Changing a nanobody against the iron-dependent repressor IdeR/DtxR

The target is the iron-dependent repressor IdeR/DtxR from the TACK group.

Target sequence: MDRVPASPAPRGKRREDYLRTIYELQRSRGSVRVKDVSGALGVSMPTALEELRELDREGLVKYRRGSVSLAEEAEQFAASLDRKRRILIEFLEKVLGADAEEAEQEACYLEHFLSDGLLERMERVVDFATECGDEFSELMDRVWSHSTGEGCAQRRPDGGRADARGSASRRSSS

Starting nanobody, numbered sequentially: DVQLQESGGGLVQAGGSLRLSCAASGSISSLHAMGWWRQAPGKEREFVARITSRGTINLADSVKGRFTISIDSAENTLALQMNRLKPEDTAVYYCFAERRNPYWGQGTQVTVSS

A model of the two together, with the target as the first chain:
Amino acid sequence: MDRVPASPAPRGKRREDYLRTIYELQRSRGSVRVKDVSGALGVSMPTALEELRELDREGLVKYRRGSVSLAEEAEQFAASLDRKRRILIEFLEKVLGADAEEAEQEACYLEHFLSDGLLERMERVVDFATECGDEFSELMDRVWSHSTGEGCAQRRPDGGRADARGSASRRSSS
Amino acid sequence: DVQLQESGGGLVQAGGSLRLSCAASGSISSLHAMGWWRQAPGKEREFVARITSRGTINLADSVKGRFTISIDSAENTLALQMNRLKPEDTAVYYCFAERRNPYWGQGTQVTVSS
């Protein structure tokens, strides 16, 4: 599903939302019913049932007596999509300073459209920020304090802890 | 790359209590969720409880009112308090954690005798 549509492709995004949602519900509740899917996606029961029956016909979902589960291939795909979503959440929170609710909301929106290549680059930035937190925090302090047209701020003196400022950065310690 | 180690399992009489713990190798605050699944002999693995980093808690219907899940950030552990245990609760209990990938512990045996 490596696509960038000119407009949201309802079937592509809609199908992915169903598969990821079923995957999440299985992990949070163990068993998944149509009403759980309907509630999680904010759609009517008839709408959810229609899509679930289509996914069942395609062999992506198993729907029996109101119970919903993912076929093996669909589960692997949904797990991959969930991984992308979690990388996006980490990037939005740790790099851009979004709060948790904003990060989750934006990640749900972006996960369907972001290329794997850009996501991999985002993951590398998150990993660096996690592993090399002092260097990363120092750079991000300069980013958040930067004013357009004033040139680049000097790097902080060697060995000192920066005063943690700015809403987008976390205080660093060493 | 999260390693999970369960403890607290054992033999208990029906109506008794046990507290399971799960220690994580990395900071629990970096995880999106943690929880417990269980597997009785001859049965499929069954969801028990899940807690997210935001504090959202989900419990299986079969354990609601009897089990409590919590995270102790200071001890870097996940706990499952199991009260009013029934023979049907006999199983291997697995800790799990989620970040980008799911991670599983090796399990701890809980046996509830009648």

All structures here are computed, and every statement about binding is a prediction from a modelled interface, not a measurement.

Round 1. Q: What does p.His32Trp/p.Pro102Val, in CDR1 and CDR3, do to the starting design? A: It is predicted to weaken binding greatly. His32 originally rests against target Arg86, while Pro102 grazes target Tyr23 and Arg27. The variant cannot be placed reliably, so crowding by tryptophan and loss of proline's rigidity are only guesses.

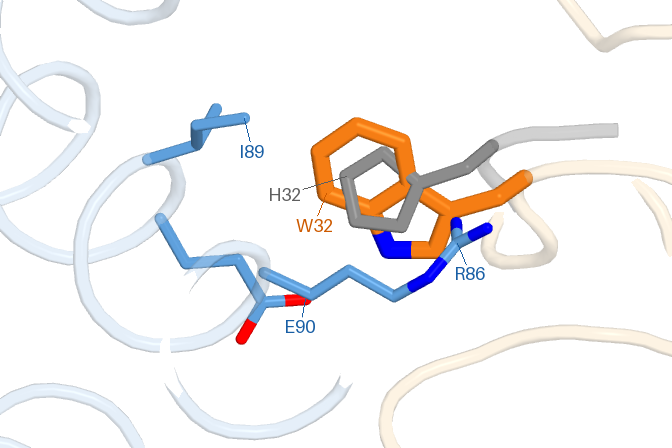
Binder p.His32Trp near target Arg86, Ile89 and Glu90, with the old side chain gray, the new one orange and target residues blue. The close-ups each come from a single predicted structure, whose polar contacts are dashed; the text counts only contacts that most of the models share.

Round 2. Q: How does p.Arg54Lys/p.Glu98Ser, in CDR2 and CDR3, fare? A: The result is a large predicted loss. Arg54 lies against target Ala100 and forms a salt bridge with target Glu104; Glu98 forms one with target Arg27. Lysine keeps its charge but has less reach, and serine is neutral. With no dependable binding arrangement, either could be responsible.

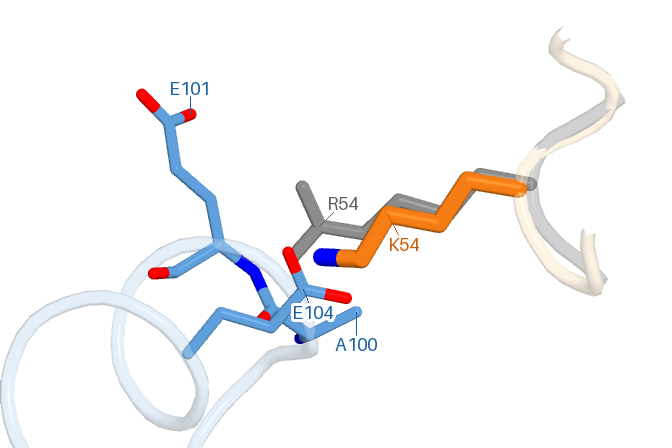
Binder p.Arg54Lys, overlaid on the earlier pose, near target Ala100, Glu101 and Glu104.

Round 3. Q: What follows from p.Arg50His/p.Glu98Gly, in CDR2 and CDR3? A: The modelled interaction gets much weaker. Arg50 touches target Ser28 but lies near the like-charged target Arg86. Histidine might ease that repulsion, but glycine cannot keep Glu98's bridge to target Arg27. The variant's position is too uncertain to separate the effects.

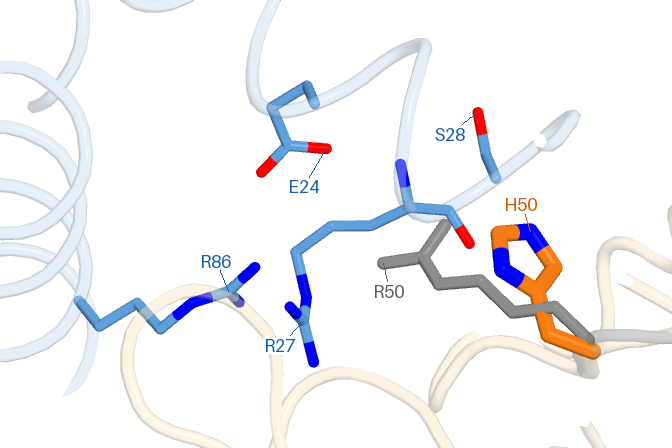
Binder p.Arg50His, overlaid on the earlier pose, near target Arg27, Ser28 and Arg86.

Round 4. Q: Does p.Arg50Gly/p.Phe96Ala, which shrinks side chains in CDR2 and CDR3, help or hurt? A: It is expected to hurt. Arg50's contact with target Ser28 and Phe96's light touch on target Arg27 vanish, and binder Glu98 now lies near the like-charged target Asp82. Removing the repulsion at position 50 apparently does not make up for these costs.

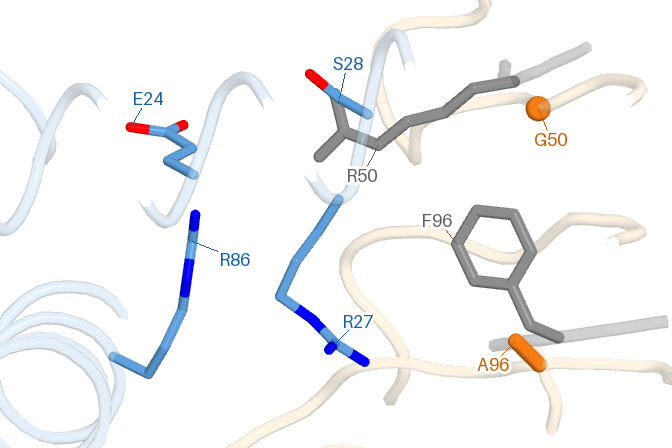
Binder p.Arg50Gly/p.Phe96Ala near target Arg27, Ser28 and Arg86.

Round 5. Q: What happens with p.Arg99Gln/p.Arg100Lys in CDR3? A: This variant is predicted to bind far more weakly. Both arginines pair with target Glu90, and Arg100 also bridges to target Glu123 and Asp127 while lying against Ile87. No credible complex emerges. Glutamine lacks the charge, and lysine may not span an acidic cluster as arginine's broad tip does.

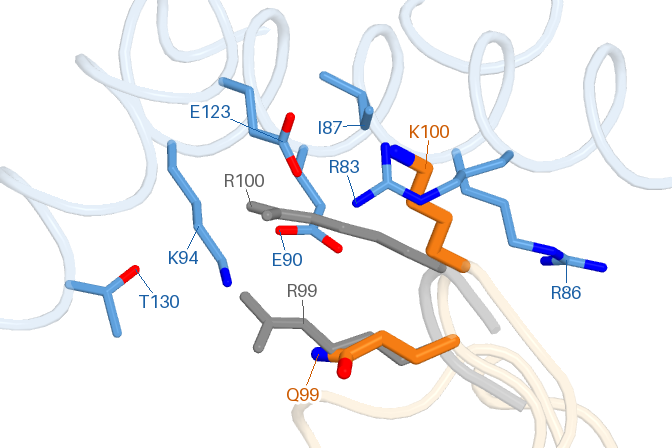
Binder p.Arg99Gln/p.Arg100Lys, overlaid on the earlier pose, near target Ile87, Glu90 and Glu123.

Round 6. Q: What about p.Arg99Leu/p.Asn101Ser, also in CDR3? A: It is predicted to weaken binding sharply, leaving the docking uncertain. Leucine would avoid Arg99's repulsion with target Lys94 but forfeit its bridge to target Glu90. Asn101 only brushes target Arg83, so the lost bridge is the likelier cause.

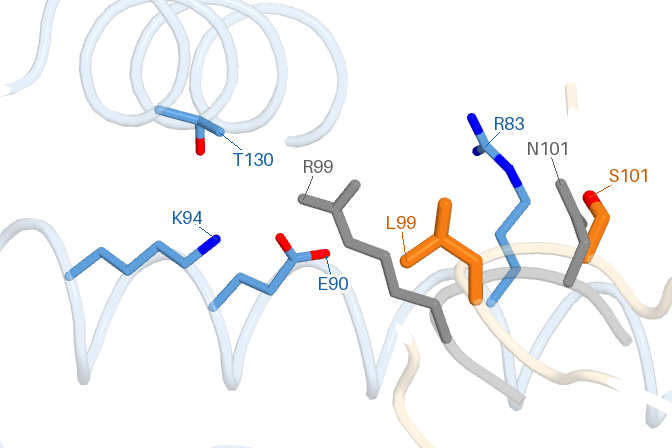
Binder p.Arg99Leu/p.Asn101Ser near target Arg83, Glu90 and Lys94.

Round 7. Q: How does p.Arg54Thr/p.Asn101Lys compare with the working design? A: It brings a large predicted loss, and the nanobody finds no settled position. Threonine cannot reproduce Arg54's pairing with target Glu104, and lysine would bring positive charge near target Arg83. Both are plausible penalties.

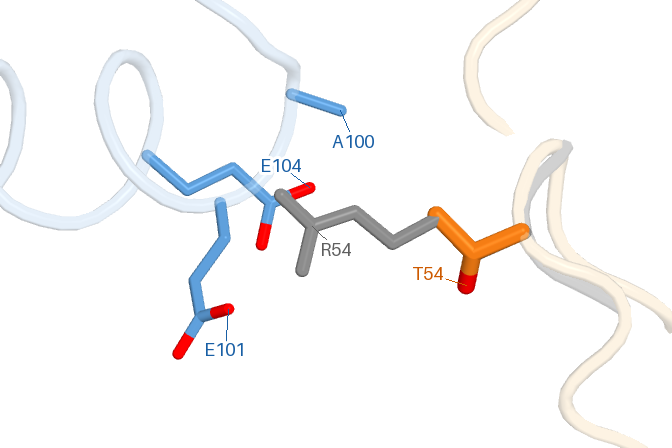
Binder p.Arg54Thr, overlaid on the earlier pose, near target Ala100, Glu101 and Glu104.

Round 8. Q: What is the effect of p.Phe96Glu/p.Arg99Tyr in CDR3? A: The modelled interaction gets weaker. Glu96 gains a salt bridge to target Arg27, which binder Phe47 now also touches. However, Tyr99 gives up the bridge to target Glu90 and merely skims target Arg86, while binder Arg50 leaves target Ser28. The losses seem to outweigh the new charge pair.

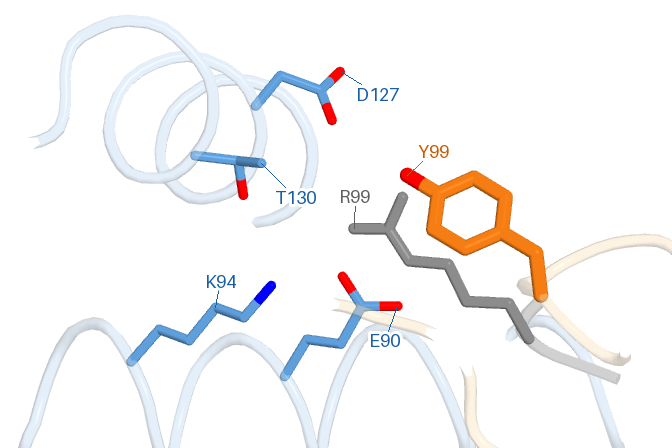
Binder p.Arg99Tyr near target Glu90, Lys94 and Asp127.

Round 9. Q: Does p.Arg54Ser/p.Pro102Glu help or hurt? A: It is expected to hurt badly. Serine is too short and neutral to replace Arg54 at target Ala100 and Glu104. Glu102 could in principle pair with target Arg27, which proline only grazes, but there is no trustworthy structure to show it.

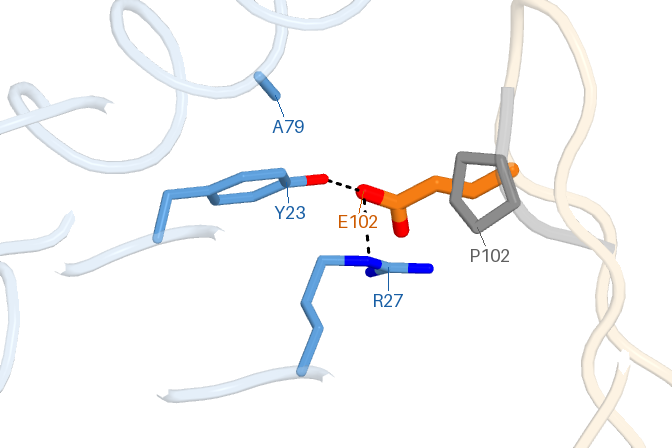
Binder p.Pro102Glu near target Tyr23, Arg27 and Ala79.

Round 10. Q: What does p.Arg50Phe/p.Asn101Asp do? A: It is predicted to strengthen binding and becomes the working design. Phe50 keeps the contact with target Ser28, adds target Arg27 and removes the like charge near target Arg86. Asp101 turns a faint touch on target Arg83 into a salt bridge, and binder Asn58 gains a hydrogen bond to the backbone of target Ser28. Both changes plausibly suit this arginine-rich surface, but their shares cannot be separated.

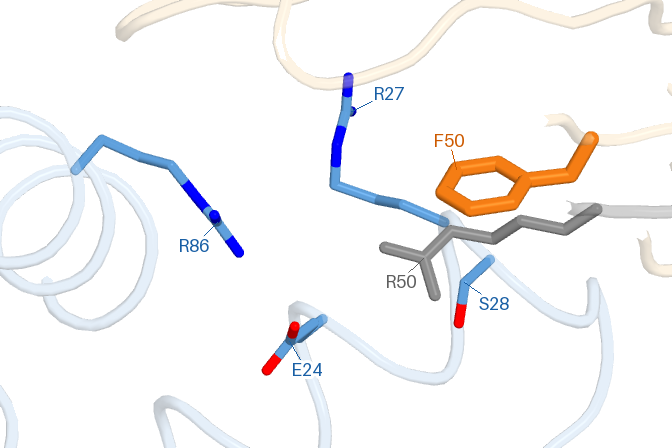
Binder p.Arg50Phe near target Arg27, Ser28 and Arg86.

Round 11. Q: With Phe50 and Asp101 in place, how does p.His32Leu/p.Asn58Ser, in CDR1 and CDR2, fare? A: The predicted loss is large. In the working design, His32 hydrogen-bonds to target Arg86 and Asn58 to the backbone of target Ser28. Leucine's side chain cannot form such bonds and serine may fall short, though the variant's placement is too doubtful to confirm this.

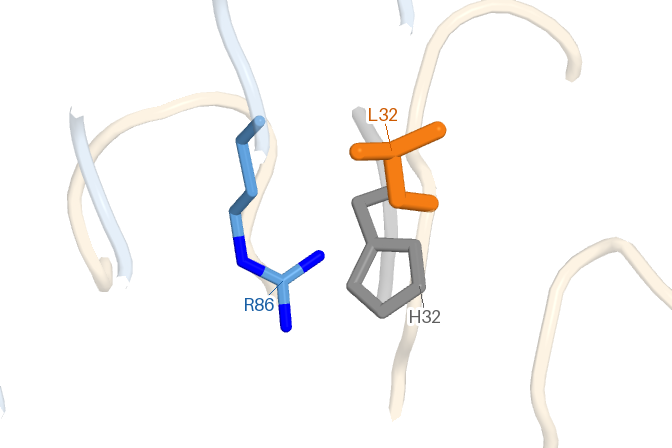
Binder p.His32Leu beside target Arg86.

Round 12. Q: What follows from p.His32Tyr/p.Arg100Gln? A: The variant is predicted to bind much more weakly, with no convincing fit. Neutral glutamine cannot replace Arg100's salt bridges to target Glu90, Glu123 and Asp127. Tyrosine may also be too long for His32's place against target Arg86.

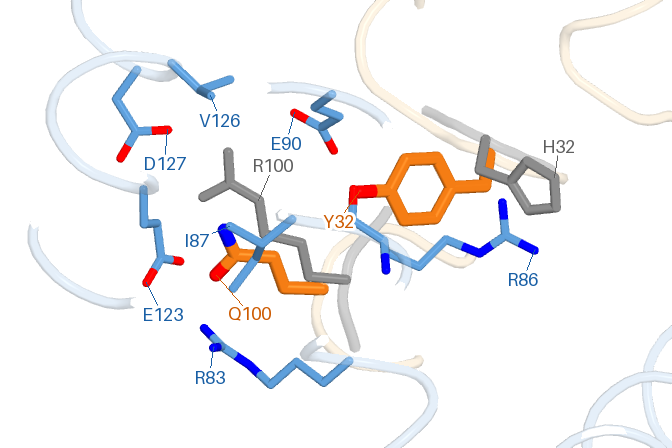
Binder p.His32Tyr/p.Arg100Gln, overlaid on the earlier pose, near target Arg86, Glu90, Glu123 and Asp127.

Round 13. Q: And p.His32Phe/p.Arg100Leu, at the same positions? A: This is predicted to weaken binding. Phe32 still lies against target Arg86 but loses the hydrogen bond. Leu100 nestles among target Arg86, Ile87, Glu90 and Glu123 without salt bridges. Although binder Arg99 gains a hydrogen bond to target Thr130, nonpolar contact seems an incomplete substitute for the lost polar interactions.

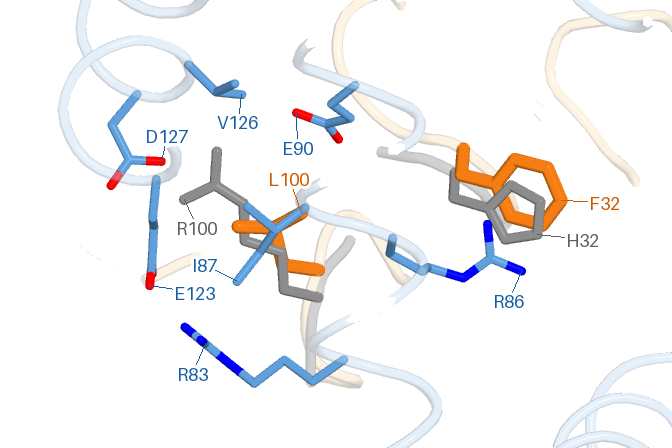
Binder p.His32Phe/p.Arg100Leu near target Arg86, Ile87, Glu90 and Glu123.

Round 14. Q: What is the effect of p.Asn58Tyr/p.Arg99Lys? A: The modelled interaction gets far weaker, and no reliable complex forms. Bulky tyrosine may disrupt Asn58's bond to target Ser28. Lysine keeps the charge but may not match Arg99's fit against target Glu90.

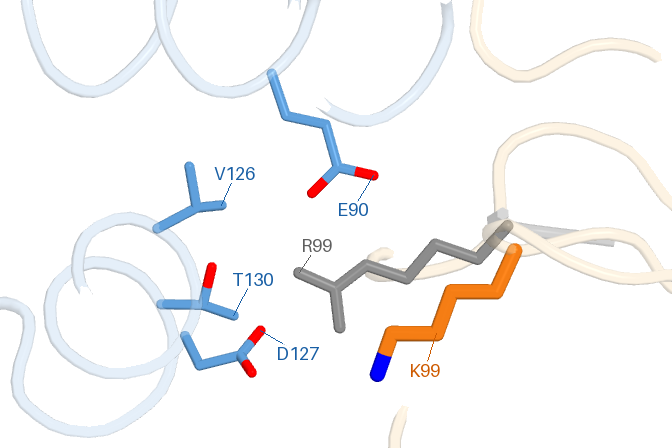
Binder p.Arg99Lys, overlaid on the earlier pose, near target Glu90, Asp127 and Thr130.

Round 15. Q: Does p.Glu98Gly/p.Asp101Leu, in CDR3, help or hurt? A: It is expected to hurt greatly. The changes remove the acids that pair with target Arg27 and Arg83, respectively, and glycine may loosen the loop. How the variant would sit is unresolved, as in the earlier rounds that replace Glu98.

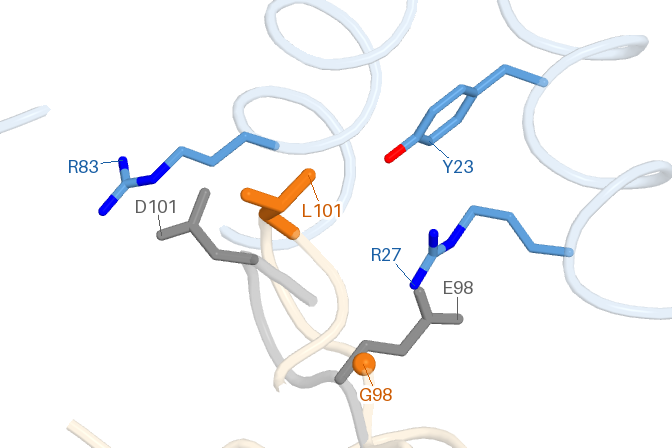
Binder p.Glu98Gly/p.Asp101Leu, overlaid on the earlier pose, near target Tyr23, Arg27 and Arg83.

Round 16. Q: What happens with p.Phe96Val/p.Asp101Ser in CDR3? A: It gives a predicted gain and becomes the working design. Val96, like phenylalanine, only grazes target Arg27, while Ser101 loses the bridge to target Arg83 and makes no lasting contact. These contacts do not explain the gain. They do suggest that this bridge is dispensable, pointing to Glu98 as the costlier loss in round 15.

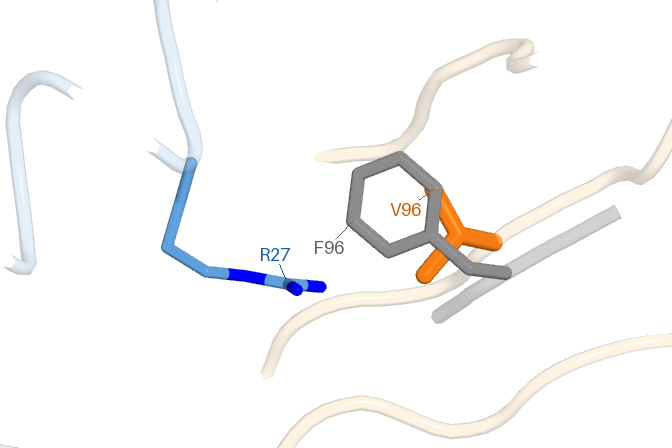
Binder p.Phe96Val beside target Arg27.

Round 17. Q: With Phe50, Val96 and Ser101 in place, how does p.Arg54Leu/p.Arg100Gln fare? A: It is predicted to bind far more weakly and has no well-defined position. In the working design, Arg54 pairs with target Glu101, and Arg100 with target Glu90, Glu123 and Asp127. Neutral replacements probably leave both acidic patches poorly matched.

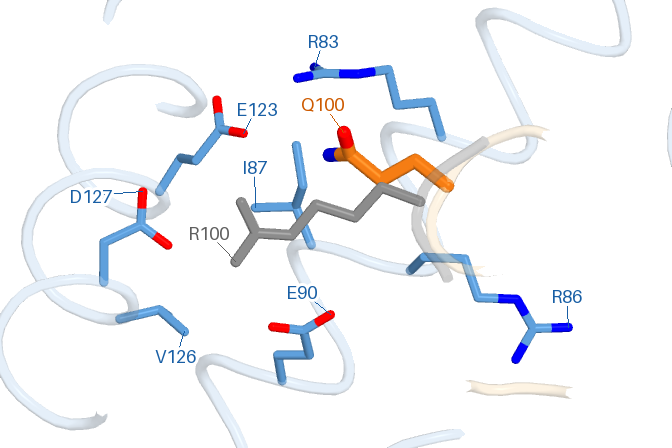
Binder p.Arg100Gln, overlaid on the earlier pose, near target Glu90, Glu123 and Asp127.

Round 18. Q: What does p.Arg100Tyr/p.Pro102Gly do in CDR3? A: The outcome is a large predicted loss. Tyrosine offers bulk but no charge to the acidic cluster around target Glu123. Glycine removes the proline ring, which now rests on target Arg27 and may stiffen the loop. Without a credible structure, both explanations remain tentative.

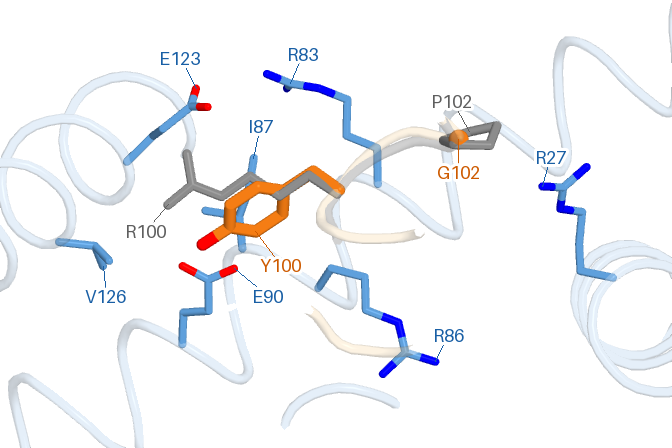
Binder p.Arg100Tyr/p.Pro102Gly, overlaid on the earlier pose, near target Arg27, Glu90 and Glu123.

The best design comes from round 16 and carries p.Arg50Phe/p.Phe96Val/p.Asn101Ser relative to the start. It is predicted to bind far more tightly than the starting nanobody, with a confidently modelled interface.

Final sequence: DVQLQESGGGLVQAGGSLRLSCAASGSISSLHAMGWWRQAPGKEREFVAFITSRGTINLADSVKGRFTISIDSAENTLALQMNRLKPEDTAVYYCVAERRSPYWGQGTQVTVSS

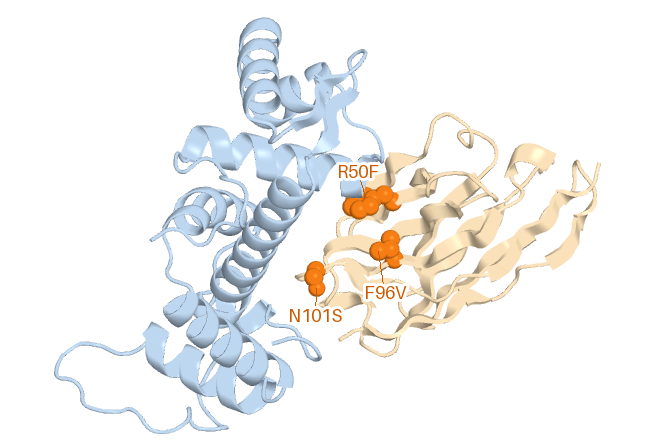
The whole final complex, with the target pale blue, the binder pale orange and side chains that differ from the start as orange spheres.

What does this target want? The predictions favor binder arginines facing its acidic patches: Arg100 at target Glu90, Glu123 and Asp127, Arg99 at target Glu90, and Arg54 at target Glu101 or Glu104. Around target Arg27 to Gly30, they favor an acid at binder position 98, aromatic rings at 47 and 50, Asn58 for a backbone hydrogen bond, and Pro102. Binder His32 supplies a compact, hydrogen-bonding ring against target Arg86. Positions 96 and 101 make little contact and accept valine and serine.

The predictions argue against neutralizing the charged anchors, swapping their arginines for lysine, stripping position 50 to glycine, or placing positive charge near target Arg83 and Arg86. An extra salt bridge does not guarantee a predicted gain. Because every round combines two changes, these preferences for individual positions remain inferences.